The binder covers a patch on a cysteine-rich CPCC domain-containing protein from Spirosomataceae, where short strands, loops and small helices expose a mix of nonpolar side chains, charged groups and backbone.

Target sequence: MTKYTCPCCGYRTMDLGPGHYEICPVCFWEDDPIQKQNPNYDGGANKVSLRAGQQNFINFGACEEDMRVYTRPPNNEELRDVDWRQLN

Starting minibinder: MSEEDKKKLEKLFEEFEKAGIFEEIRELFPEIFEEEIEIRERIILIIVKKNGIPVTKELVKIKLKRLLRKLGDEHPEQREEVEKIIEKIEKIN

Target I23, P25, F28, M67 and Y70 supply nonpolar surface, while D15, E22, E30 and E64 supply negative charge. The binder meets them with its third and fourth helices. Each step makes one change to the current lead, initially the starting design, and is compared with it. All structures and outcomes here come from computer prediction, and none is a laboratory measurement.

The first step is L59Y, and its predicted effect is strongly negative. Binder L59, in helix 4, rests against target F28 and Y70. With tyrosine there, the model cannot place the binder reliably, so there are no new contacts to inspect. One possibility is that a polar hydroxyl at the tip of a rigid ring fits poorly between these aromatic residues.

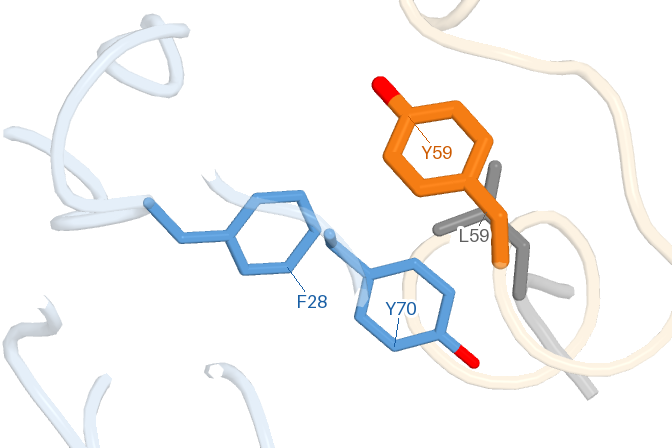
L59Y beside target F28 and Y70, with the old side chain gray, the new one orange and target residues blue. In every panel, a dashed line is a polar contact in that particular model; a bond that most other predictions lack is treated as absent in the text.

N51S has a large negative predicted effect. Binder N51, in helix 3, hydrogen-bonds to the backbone of target P25 and Y70 and to R72, and also lies against P25 and R72. The serine variant has no dependable pose. Its short hydroxyl side chain probably cannot span the partners that the amide links.

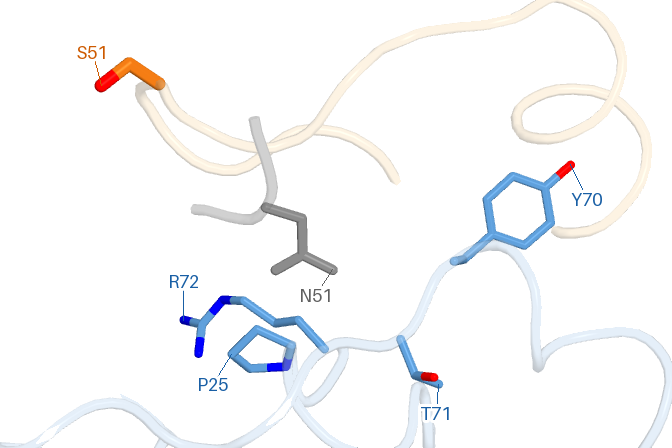
N51S laid onto the earlier design's pose, with target P25, Y70, T71 and R72.

With N51V at the same position, the predicted effect is negative, and the binder's placement is again uncertain. Valine is close to asparagine in size, but its side chain cannot form hydrogen bonds, which suggests that filling the space is not enough.

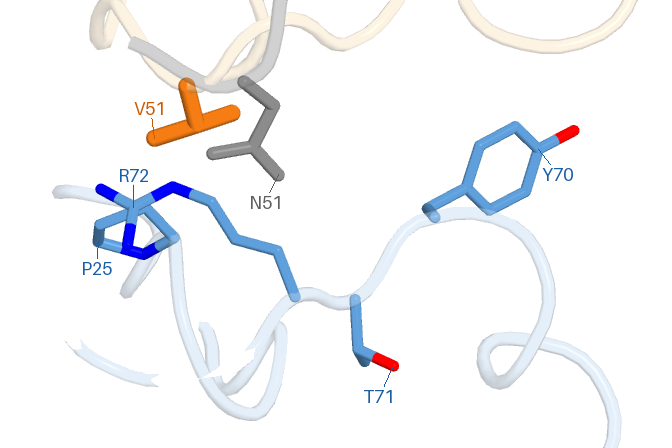
N51V near target P25, Y70, T71 and R72.

For N51D, the predicted effect is negative, with no trustworthy pose. Aspartate keeps asparagine's shape and might seem a good partner for target R72. However, backbone carbonyls need a hydrogen-bond donor, and charged aspartate can only accept. Losing the amide NH2 is a likely cause. The starting design remains the current lead.

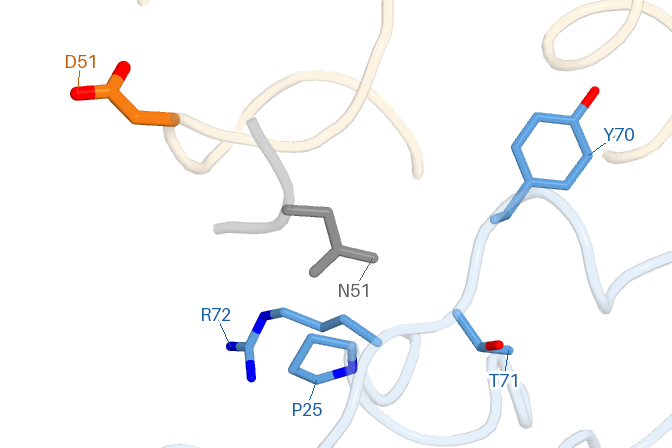
N51D laid onto the earlier design's pose, with target P25, Y70, T71 and R72.

I43Q gives a large positive predicted effect. In helix 3, binder I43 leans on target I23, whereas glutamine hydrogen-bonds to the backbone of target Y21. An exposed strand backbone offers polar groups that isoleucine cannot satisfy, so the amide plausibly fixes the helix more precisely. Elsewhere, binder I53 comes to rest on target Y70, and binder R66 stops packing against target F28. This variant becomes the current lead.

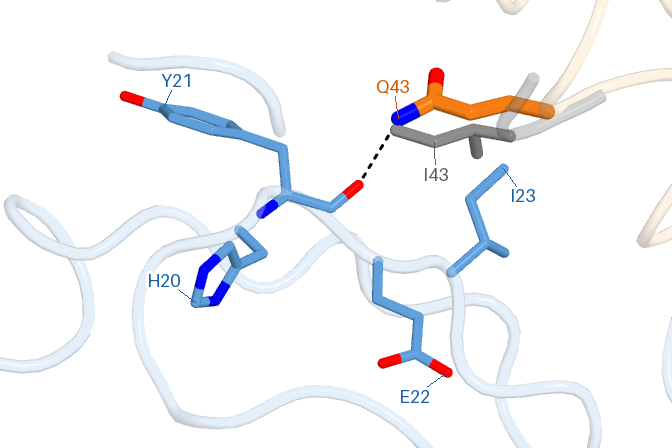
I43Q with target H20, Y21, E22 and I23.

The predicted effect of R40K is neutral. In the current lead, binder R40 in helix 3 only grazes target E30, while lysine forms a salt bridge with it. Both residues offer a positive charge, and the closer pairing brings no evident benefit, so arginine stays.

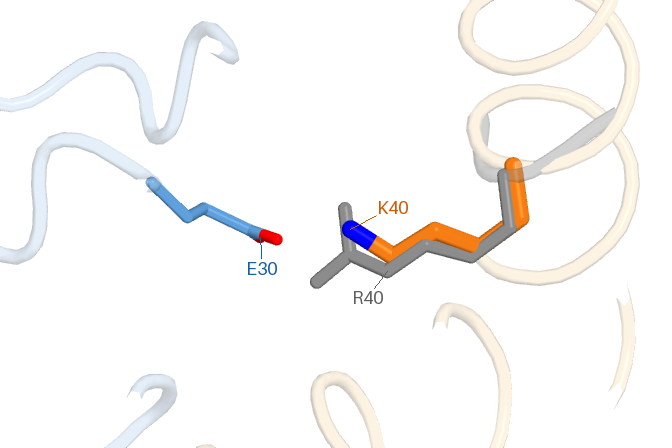
R40K and target E30.

L59F is predicted to have a neutral effect. Phenylalanine sits against target F28 and Y70 as leucine does, and binder I53 gains contact with F28. A ring can therefore fit here, which points to the hydroxyl as tyrosine's problem, although tyrosine was tried before I43Q was in place. Leucine is retained.

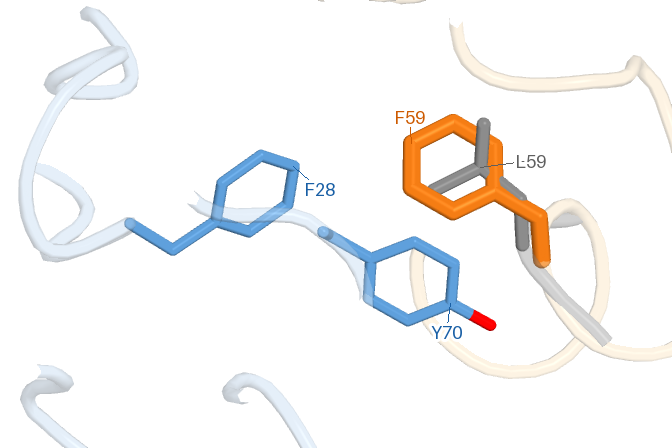
L59F with target F28 and Y70.

Next comes K63Q, whose predicted effect is strongly positive. Binder K63, in helix 4, lies against target I23 and forms a salt bridge with E30. Glutamine merely brushes target I23, F28 and E30, and binder R66 loses contact with target A45. These contacts do not explain the gain. Perhaps a neutral residue is easier to accommodate beside nonpolar surface, with binder R40 and R66 already supplying positive charge near target E30. Q63 joins Q43 in the current lead.

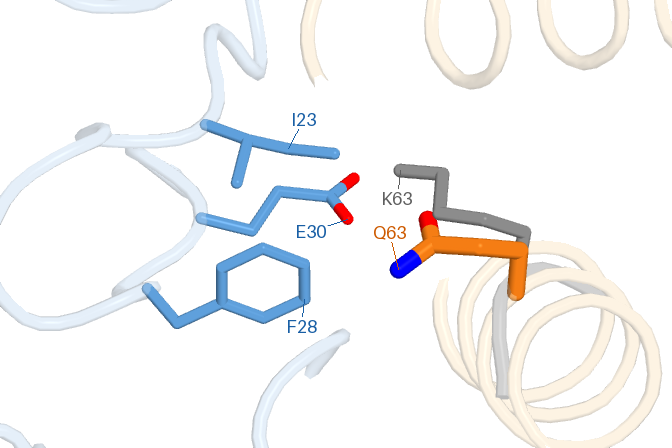
K63Q with target I23, F28 and E30.

For I62V, the predicted effect is neutral. Binder I62, in helix 4, touches target M67 and Y70, while valine, one carbon smaller, reaches only M67. The lost contact seems dispensable, possibly because other binder residues also cover target Y70. The change is not kept.

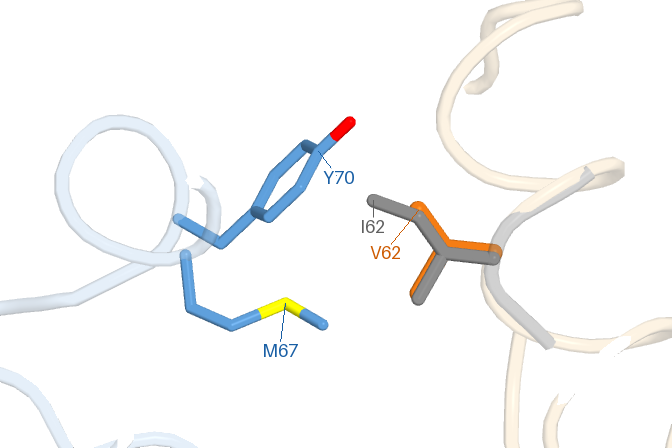
I62V with target M67 and Y70.

D73E has a positive predicted effect. In the current lead, binder D73 in helix 4 touches and hydrogen-bonds to target Y41. Glutamate gives up that bond but packs against target I34 and G44 as well as Y41. Both acids sit near the like charge of target D32. New hydrogen bonds also appear from binder E74 to target Y21 and from binder R79 to target Y41. The extra methylene may let this part of the binder settle more snugly, and E73 is carried into the current lead.

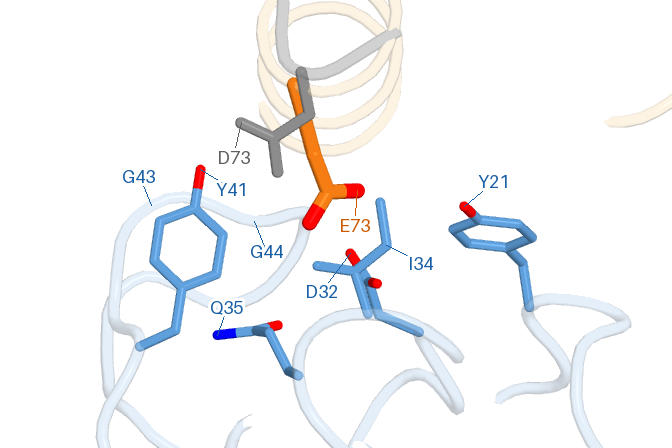
D73E among target Y21, D32, I34, Y41 and G44.

With N51Y, the predicted effect is large and negative. Tyrosine hydrogen-bonds to the backbone of target I23 and lies along I23, C24 and P25, abandoning asparagine's bonds to P25, Y70 and R72. Neighbors suffer too: binder I47 leaves target P25, binder K50 loses its backbone hydrogen bond to target R72, and binder L59 leaves target F28. The bulky ring appears to disturb the whole patch. Like serine, valine and aspartate, it lacks the amide that seems to tie these target segments together.

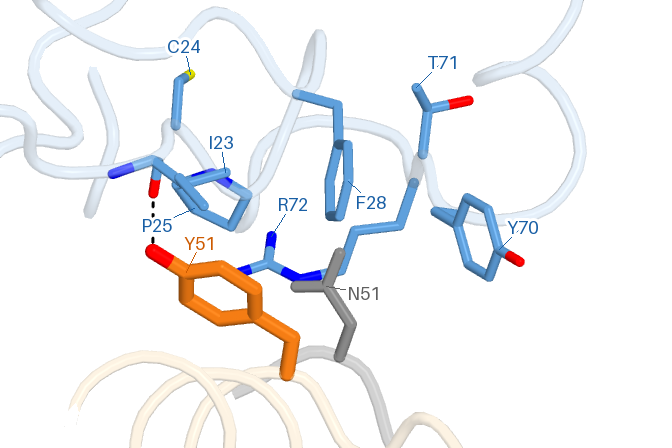
N51Y with target I23, C24, P25, F28, Y70 and R72.

I62V, now tried with E73 present, again has a neutral predicted effect. Valine keeps target M67 and lets go of Y70, while binder L59 gains a backbone hydrogen bond to Y70. The position seems to tolerate modest trimming, but isoleucine stays.

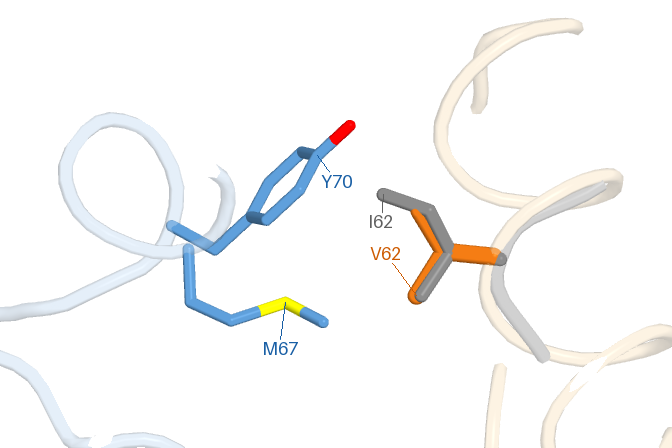
I62V with target M67 and Y70.

At binder F13 in helix 1, the change F13L gives a neutral predicted effect. Neither side chain makes lasting contact with the target. Swapping one hydrophobic residue for another away from the interface presumably leaves the binding face intact, and the current lead is unchanged.

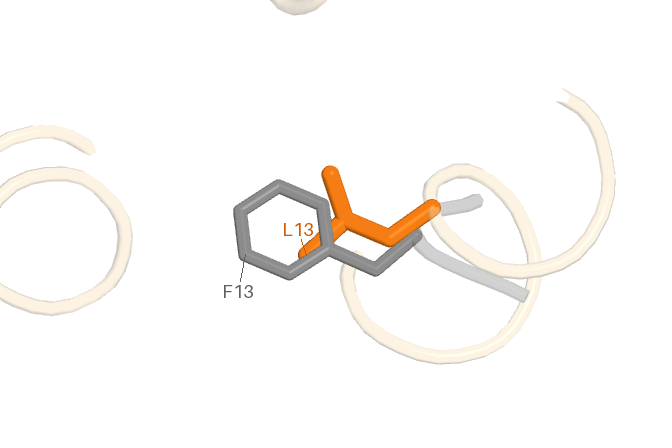
F13L, with no target residue close enough to draw.

E74R is neutral in its predicted effect. Binder E74, in helix 4, hydrogen-bonds to target Y21, and arginine does the same. Tyrosine can both donate and accept a hydrogen bond, which may be why reversing the charge matters so little. Glutamate remains.

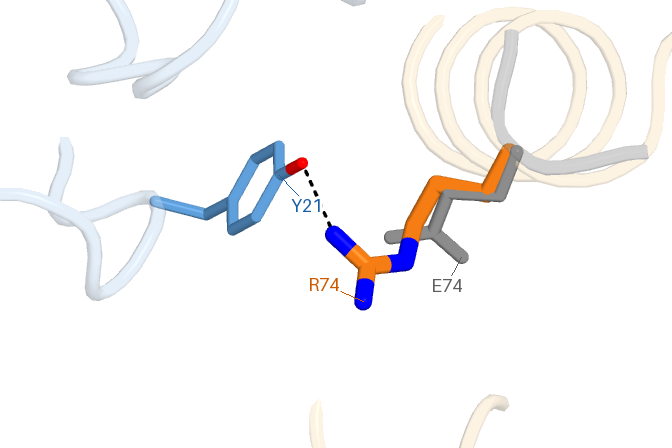
E74R and target Y21.

The predicted effect of L59M is neutral. Methionine preserves the packing against target F28 and Y70, though the bond between binder E74 and target Y21 disappears. With leucine, phenylalanine and methionine performing alike, the site appears to care more about nonpolar character than exact shape. The current lead keeps leucine.

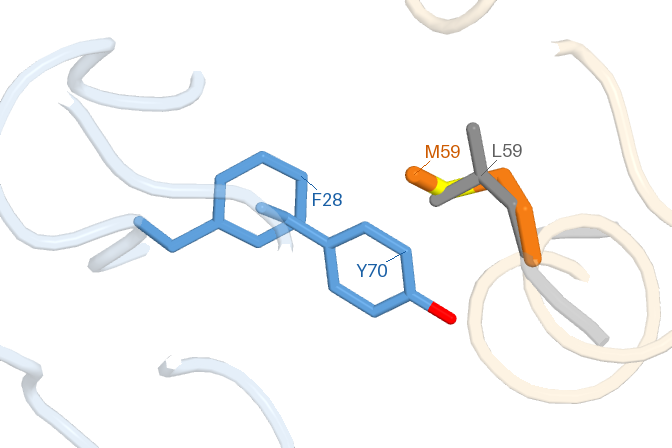
L59M with target F28 and Y70.

I47E produces a strongly negative predicted effect. Binder I47, in helix 3, nestles against target I23, P25 and F28, whereas glutamate touches only I23. Binder N51 also loses its hold on target R72, and binder L59 its contact with target F28. New contacts from binder R66 to target F28 and binder E73 to target Y21 do not compensate. A carboxylate is costly to strip of water, so it probably cannot occupy this hydrophobic center. Isoleucine stays.

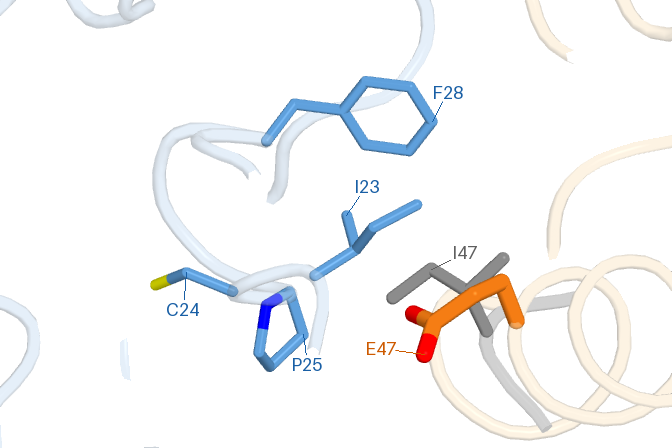
I47E with target I23, C24, P25 and F28.

For R69G, the predicted effect comes out neutral. Binder R69, in helix 4, lies against target A45 and K47, close to the lysine's like charge. Glycine only skims target G43, G44 and A45, and binder E74 loses its bond to target Y21. Lost packing and relieved repulsion may cancel, or neither may matter much. The change is not adopted.

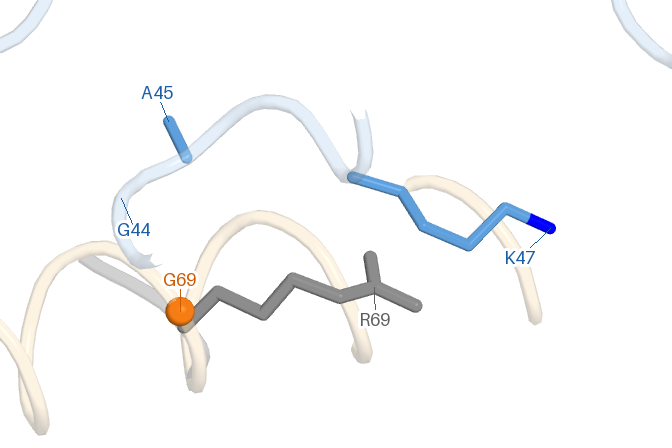
R69G near target G44, A45 and K47.

E73R has a negative predicted effect. Arginine replaces glutamate's charge conflict with target D32 by a salt bridge, hydrogen-bonds to target Y21 and still touches I34 and Y41, though not G44. Meanwhile, the binder loses the R66 salt bridge to target E64, the E74 bond to target Y21 and the R79 bond to target Y41. Glutamate outperforms both shorter aspartate and longer arginine, suggesting that fit with the neighbors outweighs local charge matching. The current lead keeps E73.

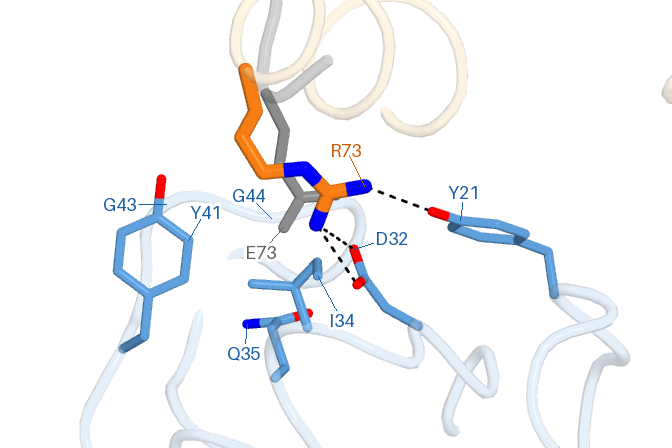
E73R among target Y21, D32, I34, Y41 and G44.

The best design overall carries I43Q, K63Q and D73E. Its predicted gain over the start is large, and its interface is modelled with confidence.

Final sequence: MSEEDKKKLEKLFEEFEKAGIFEEIRELFPEIFEEEIEIRERQILIIVKKNGIPVTKELVKIQLKRLLRKLGEEHPEQREEVEKIIEKIEKIN

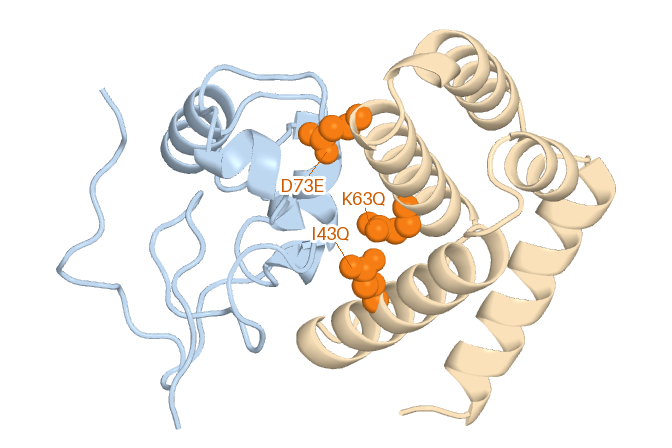
The whole final complex, with the target pale blue, the binder pale orange and the side chains that differ from the start as orange spheres.

Against this target, the predictions favor a hydrophobic center held in place by well-positioned amides. Binder I47 covers target I23, P25 and F28, and a nonpolar residue at binder 59, whether leucine, phenylalanine or methionine, covers target F28 and Y70. Binder position 51 prefers asparagine, linking target P25, Y70 and R72. Glutamine is favored at binder 43, where it reaches the target Y21 backbone, and at binder 63, for less clear reasons. Glutamate suits binder 73, against target I34, Y41 and G44.

Around this center, binder K50 pairs with target D15 and E22, and binder R66 with target E30 and E64, though neither position was varied. Binder positions 13, 40, 62, 69 and 74 tolerate the changes tried. The predictions argue against an acid at binder 47, tyrosine at 59, arginine at 73 and giving up the amide at 51. They also caution against adding a salt bridge at the expense of neighboring contacts.